# Minibinder variants against a Sordariomycetes lipocalin-domain protein

The target is a lipocalin/cytosolic fatty-acid binding domain-containing protein from Sordariomycetes.

Target sequence: MRSFALLPLAAAALASCQNDTTSPAPAVPNVVPSLWDGECYYPTGDIGFGLESYLGRWYQVAGTLAPFTGNCKCIRAEYSLNDNGTVKVNNTCEAAGRAVNILGTASPADPGYGAKGVFRVQFPGQPGPECAGPNYIVQDYTGDFAIVQSSNFSTLFILSREQQVEGDVLDAWIDRAGLLGSNLDNVIKNDQTECQFN

Starting binder sequence: MKYTKLEIAEKMVEIVIERNPDEEHIQLTEIPKEEIQKVWKILKERYDVEYDEDNAEKIYFFYILYLFEPPGEESS

Co-folded model of the target and the binder:
């Protein structure tokens, strides 16, 4: 029996265990931290999120393809505070030669889903959601860009402070969203060209 | 029923724009209830689109949200 051989084998086994990732099991190709509440998965919000710096205008430069994305150009969001501390959501696009918008409200989700950057957005007449938790989760936030994800990783928005984004820069942000759990097969760059309204 | 939800949403926006020719910026979520009923009546007359009078407002908002993202978490 070789006592020294048993010690190296034990060390090698421990070293092998250390190479594993601690990320949650994925529902998508990329593994990211997420919360399972018994019904839905929720990505972890960016711990660096700050609401005050997040307010104002964002342009949607990429996102999940909807069946009608070619009919709504120049998608943008404006976020401001309501008197009660909730967030006024003003989503605008260009359709049929006019600026059209919808107004909704974002409220902080239950703190169990995350302390920062996790919201429930509601619009008038919207039916009750399938998932009880947030539907607006800021996964990655810088001063210039935000990656926003829904529950179950079903809808992605990439938001930019600048309306025009250099192609390679936007490609890098789309790749980042993939690393954060989004399925990129249905992600498109939104049309921000020839916008007539602000 | 021969129109998709997207096509109905687009037609609704076109009708709202026609009825507001002097408005440069139209807030679709602030349209009054009685105006929503008129929009549906025009959709029915022009395109033979059926609607539920008792739920007309809820269905209107459902279609308008299609311009920004479809409802439903499994479809993208």
């Amino acid at each position: 029996m070789r006592s020294f051989a048993l010690l190296p084998l034990a060390a090698a086994a421990l070293a092998s265990c250390q190479n594993d990732t601690t990320s949650p099991a994925p529902a998508v190709p990329n593994v990211v931290p997420s919360l399972w509440d018994g019904e839905c998965y929720y990505p972890t919000g960016d711990i660096g999120f700050g609401l005050e710096s997040y307010l104002g205008r964002w342009y949607q430069v990429a996102g999940t393809l909807a069946p009608f994305t070619g009919n709504c150009k120049c998608i943008r969001a404006e976020y401001s505070l309501n008197d009660n501390g909730t967030v006024k959501v003003n989503n605008t696009c260009e359709a049929a030669g006019r600026a059209v918008n919808i107004l909704g409200t974002a409220s902080p989700a239950d703190p169990g889903y995350g302390a920062k950057g996790v919201f429930r957005v509601q619009f008038p007449g919207q039916p009750g959601p399938e998932c009880a938790g947030p539907n607006y989760i800021v996964q990655d936030y810088t001063g210039d860009f935000a990656i926003v994800q829904s529950s179950n990783f079903s809808t992605l928005f990439i938001l930019s402070r600048e309306q025009q984004v250099e192609g390679d820069v936007l490609d890098a942000w789309i790749d980042r969203a993939g690393l954060l759990g989004s399925n990129l097969d249905n992600v498109i760059k939104n049309d921000q060209t020839e916008c007539q309204f602000n | 029923m021969k129109y998709t939800k997207l096509e109905i949403a687009e037609k609704m926006v076109e009708i709202v724009i026609e009825r507001n020719p002097d408005e440069e910026h139209i807030q679709l979520t602030e349209i009054p209830k009685e105006e929503i009923q008129k929009v549906w009546k025009i959709l029915k007359e022009r395109y033979d689109v059926e609607y539920d009078e008792d739920n007309a407002e809820k269905i209107y908002f459902f279609y308008i949200l299609y311009l920004f993202e479809p409802p439903g978490e499994e479809s993208s």

All structures here are computed, and the effect of each swap is inferred from the predicted interface rather than measured.

## The binder's helices, tail and pairing strand

Ile17→Glu yields a binder predicted to grip the target far less firmly than the starting design. In the first helix, Ile17 rests against target Ala96 and Arg98, whereas the glutamate variant cannot be placed reliably. The site probably needs nonpolar packing, despite the nearby arginine. The start remains the working design.

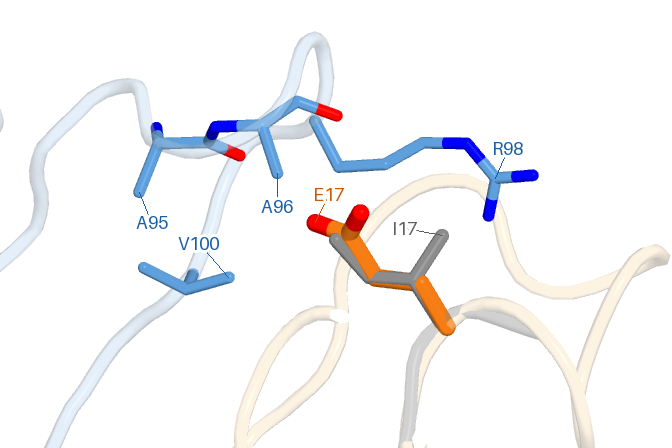
Ile17→Glu laid onto the earlier pose near target Ala95, Ala96, Arg98 and Val100, with the old side chain gray, the new one orange and target residues blue. Only one of the repeated predictions is pictured each time, with dashes for its possible hydrogen bonds; some don't hold up in repeat predictions, and the text doesn't count them.

Were the binder to take on Ser76→Tyr, the expected result would be little change in binding. The terminal serine has no stable partner. Tyrosine reaches target Pro127, and binder Glu24 gains a backbone hydrogen bond with target Ala99, but these additions bring no evident benefit and the swap is set aside.

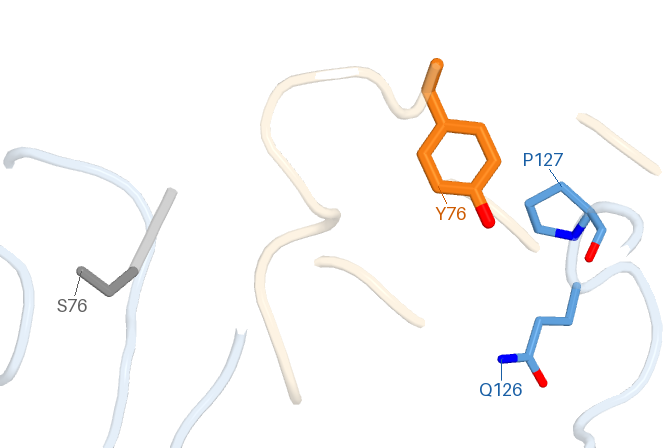
Ser76→Tyr near target Gln126 and Pro127, with the old binder laid onto the new pose.

If the binder is given Ile26→Met, it is predicted to bind worse. Both residues pair their backbone with target Ala99 and Asn101, so the contacts do not explain the loss. The β-branched isoleucine, which stays, may hold the binder's strand in shape better than flexible methionine.

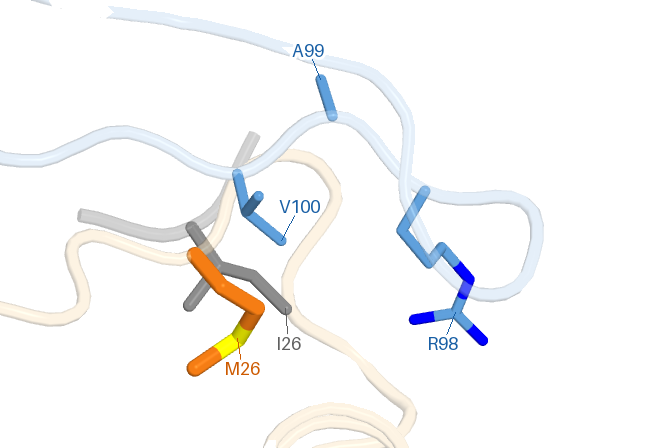
Ile26→Met beside target Arg98, Ala99 and Val100.

The expectation is that Phe68→Pro greatly weakens binding. From the third helix, binder Phe68 lies against target Asn91, Thr92, Cys93 and Ile102; with proline, no dependable bound arrangement emerges. Loss of the ring, backbone strain or both could be responsible, and phenylalanine is retained.

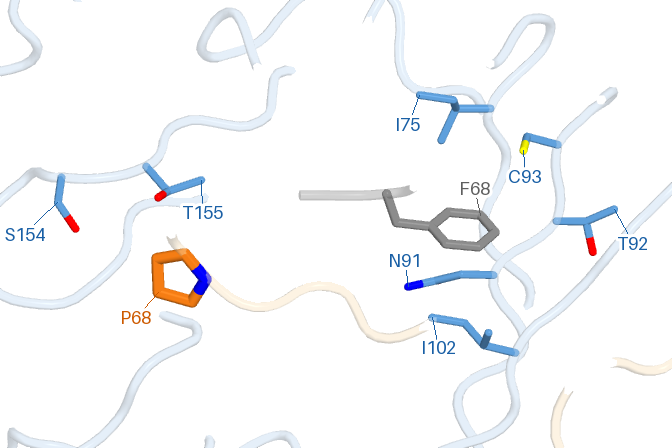
Phe68→Pro laid onto the earlier pose near target Ile75, Asn91, Thr92, Cys93 and Ile102.

## The third helix and the target loop around Pro124

Phe61→Lys + Phe62→Glu yields a binder modelled to hold the target more firmly than the working design. Lys61 keeps the contacts that Phe61 makes with target Pro124 and Gly125, while Glu62 meets target Pro127, where Phe62 has no steady partner. Elsewhere, binder Ile17 and Glu24 gain backbone hydrogen bonds to target Arg98 and Ala99, and binder Glu73 is no longer near the like charge of target Glu130. Neither swap can be credited alone, and both are carried forward.

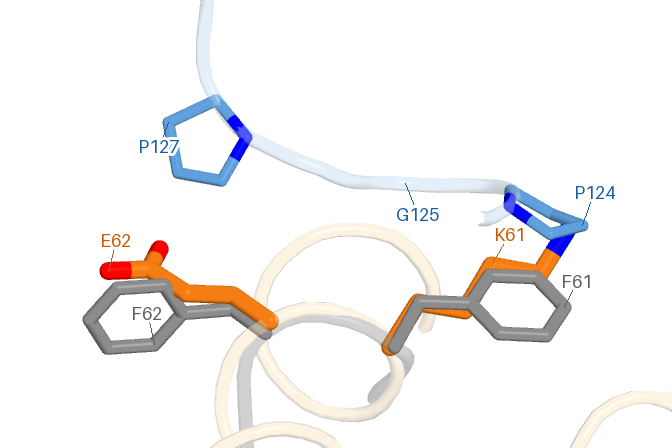
Phe61→Lys + Phe62→Glu beside target Pro124, Gly125 and Pro127.

Were the binder to adopt Leu65→Pro, the predicted result would be improved binding. Leucine touches target Phe123 and Gln126; proline keeps both and adds Ile102. Binder Leu28 also reaches target Ile102, although binder Gln27 loses a hydrogen bond to target Asn101. Proline often disrupts helices, but here its compact ring may allow closer seating. It joins the working design.

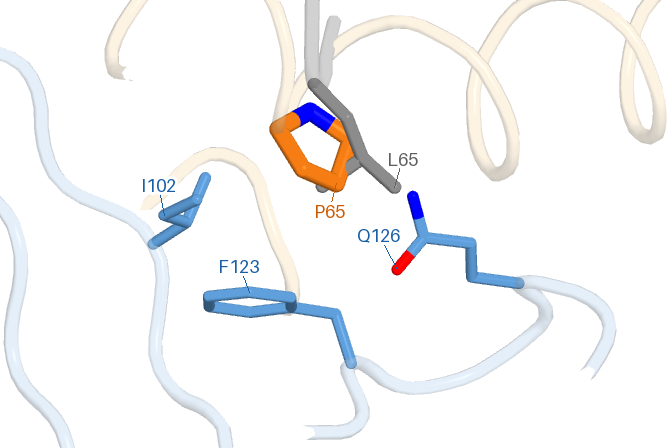
Leu65→Pro among target Ile102, Phe123 and Gln126.

## The target's strands and their flanking loops

Given Leu28→Tyr, the binder is expected to bind far worse. Just past the binder's strand, Leu28 contacts target Val100 and Ile102 and pairs its backbone with Asn101. Tyrosine preserves the pairing and the Val100 contact but loses Ile102, suggesting that the larger, flat ring fits poorly. Leucine stays.

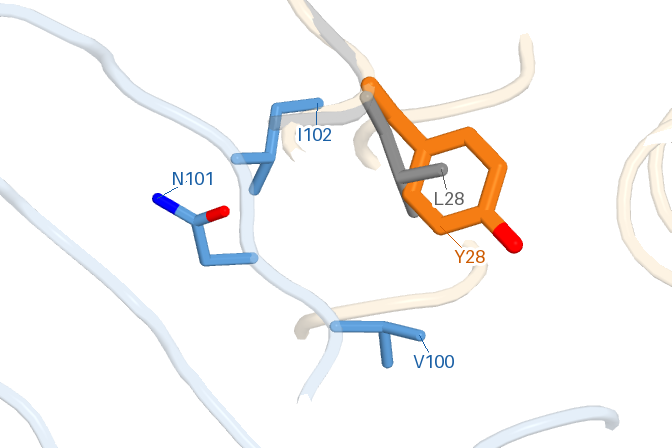
Leu28→Tyr beside target Val100, Asn101 and Ile102.

The prediction is that Glu10→Ser leaves binding essentially unchanged. This first-helix glutamate only grazes target Thr69 and Gly70, while serine sits against target Phe68. Exchanging one modest contact for another seems to matter little, and the swap is not kept.

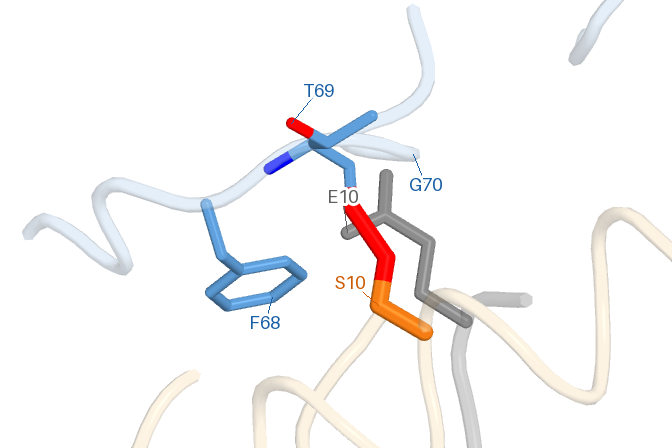
Glu10→Ser near target Phe68, Thr69 and Gly70.

Phe68→Pro, now made in the updated working design, yields a far weaker predicted grip. The binder's ring here spans target Asn91, Thr92, Cys93, Val100, Asn101 and Ile102, and the proline variant again has no trustworthy placement. What suits position 65 evidently does not transfer one turn along the helix, and the variant is dropped.

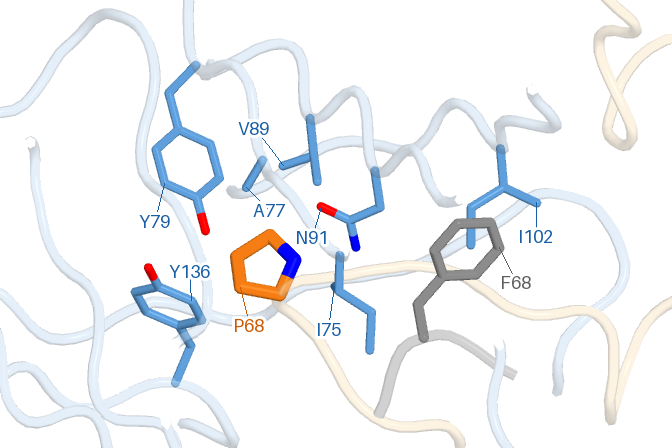
Phe68→Pro laid onto the earlier pose, with target residues including Ile75, Tyr79, Asn91 and Ile102.

Were the binder to take on Asn20→Trp, computed binding would stay about the same. Either loop residue makes a backbone hydrogen bond to target Arg98, an interaction that apparently depends little on the binder's side chain. The indole finds no additional partner, and Asn20 remains.

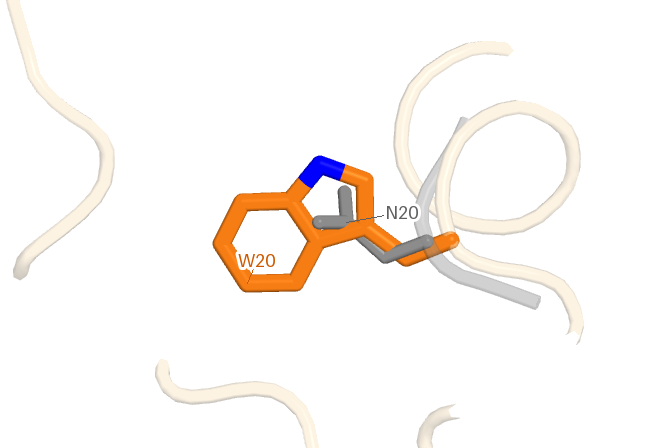
Asn20→Trp, with no target residue close enough to be drawn.

If the binder is given Leu67→Tyr, it is expected to bind much as before. In the third helix, leucine only brushes target Cys72, whereas tyrosine settles against Cys72 and Ala95. The added packing may be offset by the cost of accommodating a larger, more polar group. The working design is unchanged.

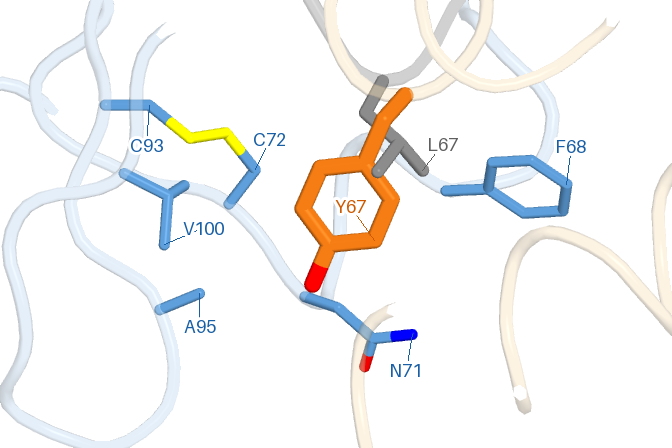
Leu67→Tyr near target Phe68, Cys72, Cys93 and Ala95.

Phe68→Leu is predicted to weaken binding. Leucine still meets target Asn91, Thr92, Cys93 and Ile102, but gives up Val100 and Asn101, and the binder shifts on the target. The penalty is milder than with proline, consistent with a smaller hydrophobic side chain partly replacing the ring. Phenylalanine is again retained.

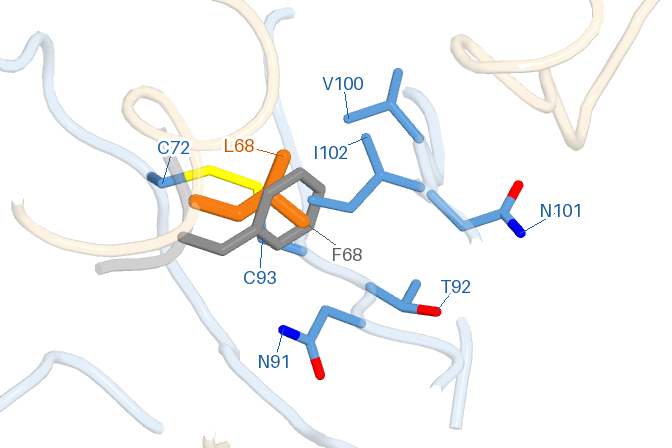
Phe68→Leu among target Asn91, Thr92, Cys93, Val100, Asn101 and Ile102.

Glu69→Thr yields a binder modelled to grip about as firmly as the working design. Both side chains lean on target Phe157 from the loop after the third helix, so this contact appears not to require a negative charge. The swap is not carried forward.

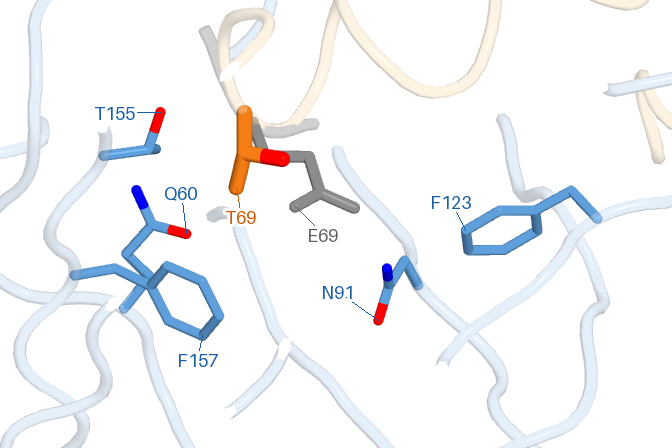
Glu69→Thr near target Gln60, Thr155 and Phe157.

## The paired strand and the interface rim

Were the binder to adopt Thr29→Ile, the predicted result would be a large loss of binding. This loop threonine touches target Ile102 and hydrogen-bonds to the backbone of Leu103. Isoleucine extends the packing to target Phe123 and Pro124 but has no hydroxyl, and the bond disappears; binder Ile64 also loses target Ile102. Extra nonpolar contact seemingly cannot replace the polar anchor, so Thr29 stays.

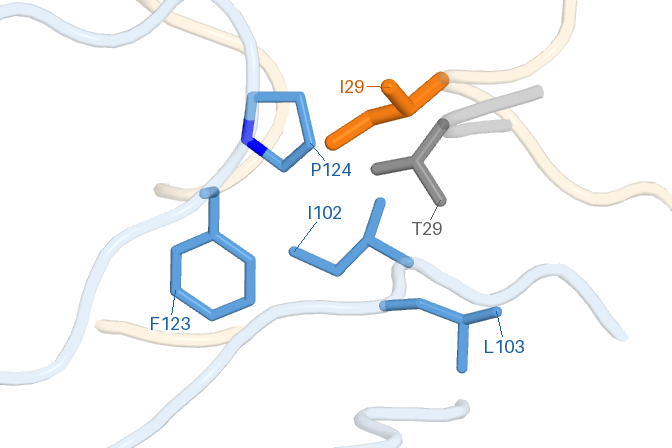
Thr29→Ile beside target Ile102, Leu103, Phe123 and Pro124.

With Gln27→Asn, the binder is expected to bind better. In the strand, glutamine contacts target Asn101 and Leu103, while the shorter asparagine touches only Asn101. Binder Thr29 moves its packing from target Ile102 to Leu103, and binder Leu6 and Leu67 gain target Phe68 and Thr69, respectively. The benefit may come from this wider resettling, and Asn27 enters the working design.

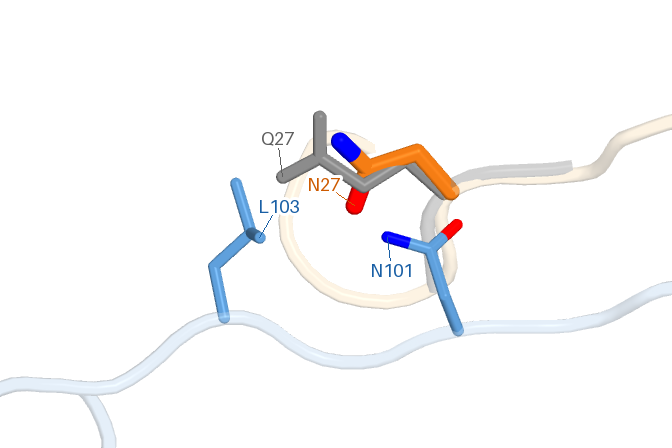
Gln27→Asn beside target Asn101 and Leu103.

The expectation is that Glu62→Asp weakens binding. Glutamate reaches from the third helix to target Pro127, but aspartate only skims Gly125, Gln126 and Pro127. Binder Ile17 and Leu67 also lose target Ala95 and Thr69. Since the charge is conserved, reach is the likely difference, and Glu62 is kept.

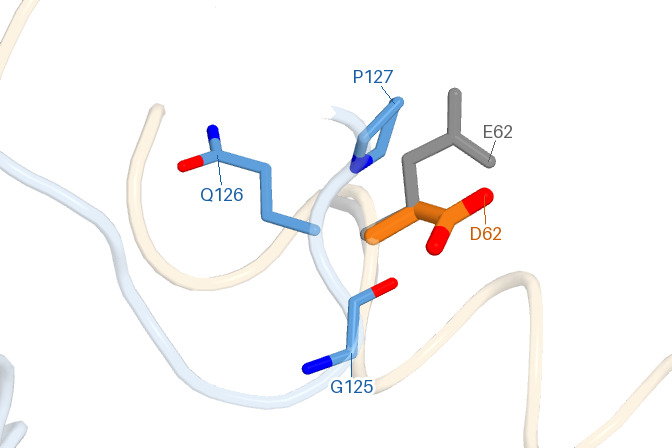
Glu62→Asp near target Gly125, Gln126 and Pro127.

Pro21→Trp yields a binder whose predicted grip roughly matches that of the working design. The loop keeps its backbone hydrogen bond to target Arg98, and the indole adds contact with Ala96, Gly97 and Arg98. Meanwhile binder Glu69 leaves target Phe157, so gains and losses may cancel. Pro21 remains.

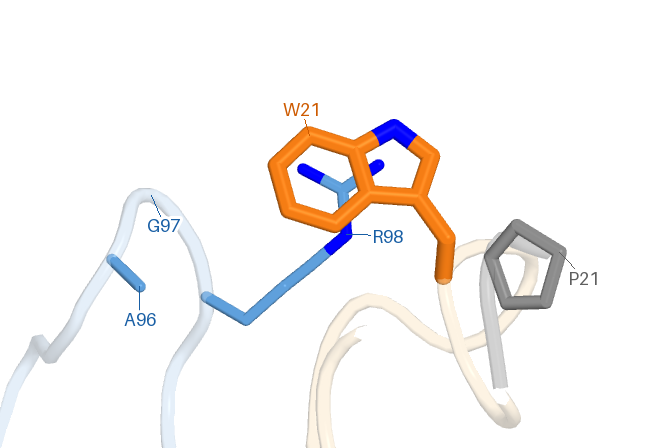
Pro21→Trp beside target Ala96, Gly97 and Arg98.

Were the binder to take on Glu24→Asp, no appreciable change in binding would be expected. Both loop residues pair their backbone with target Ala99 and touch Phe197. Unlike at position 62, the shorter acid preserves the local contacts, which may explain the tolerance. The swap is not adopted.

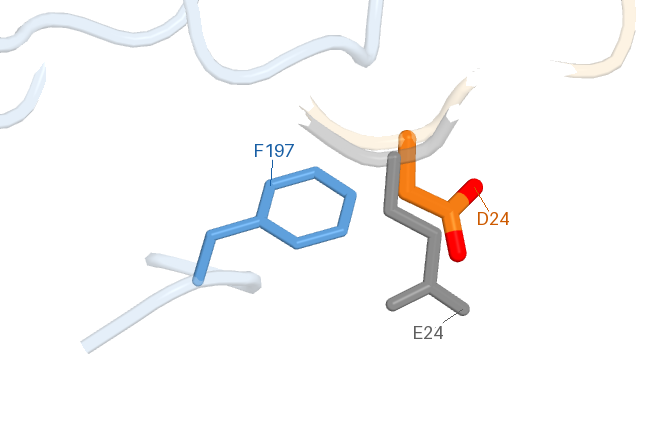
Glu24→Asp beside target Phe197.

## The whole interface

The best design overall carries Gln27→Asn + Phe61→Lys + Phe62→Glu + Leu65→Pro. It is predicted to bind far better than the start, with a confidently modelled interface.

Final binder sequence: MKYTKLEIAEKMVEIVIERNPDEEHINLTEIPKEEIQKVWKILKERYDVEYDEDNAEKIYKEYIPYLFEPPGEESS

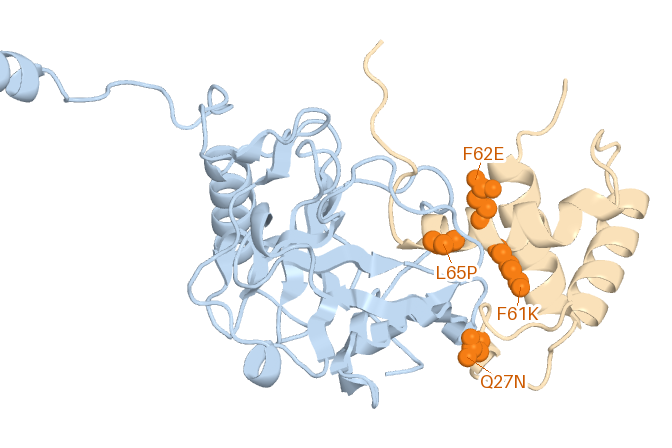
The final complex, with the target pale blue, the binder pale orange and side chains that differ from the start as orange spheres.

The predictions favor a binder that pairs its backbone with target Ala99 and Asn101 and surrounds that pairing with well-fitted hydrophobic groups. On the binder, these are Ile17 against the target's Ala95–Val100 stretch, Leu28 against Val100 and Ile102, compact Pro65 against Ile102 and Phe123, and aromatic Phe68 across Asn91–Cys93 and Ile102. They also favor β-branched Ile26 and short, polar Asn27 in the binder's strand, Thr29 for its hydrogen bond to target Leu103, and Glu62, introduced alongside Lys61, for its reach to target Pro127.

The changes to avoid in the binder, by these predictions, are an acid at 17, methionine at 26, a bulky ring at 28, loss of the hydroxyl at 29, a shorter acid at 62, and leucine or especially proline at 68. Binder positions 10, 20, 21, 24, 67, 69 and 76 tolerate the swaps tried, but adding aromatic contacts at the rim brings no predicted gain.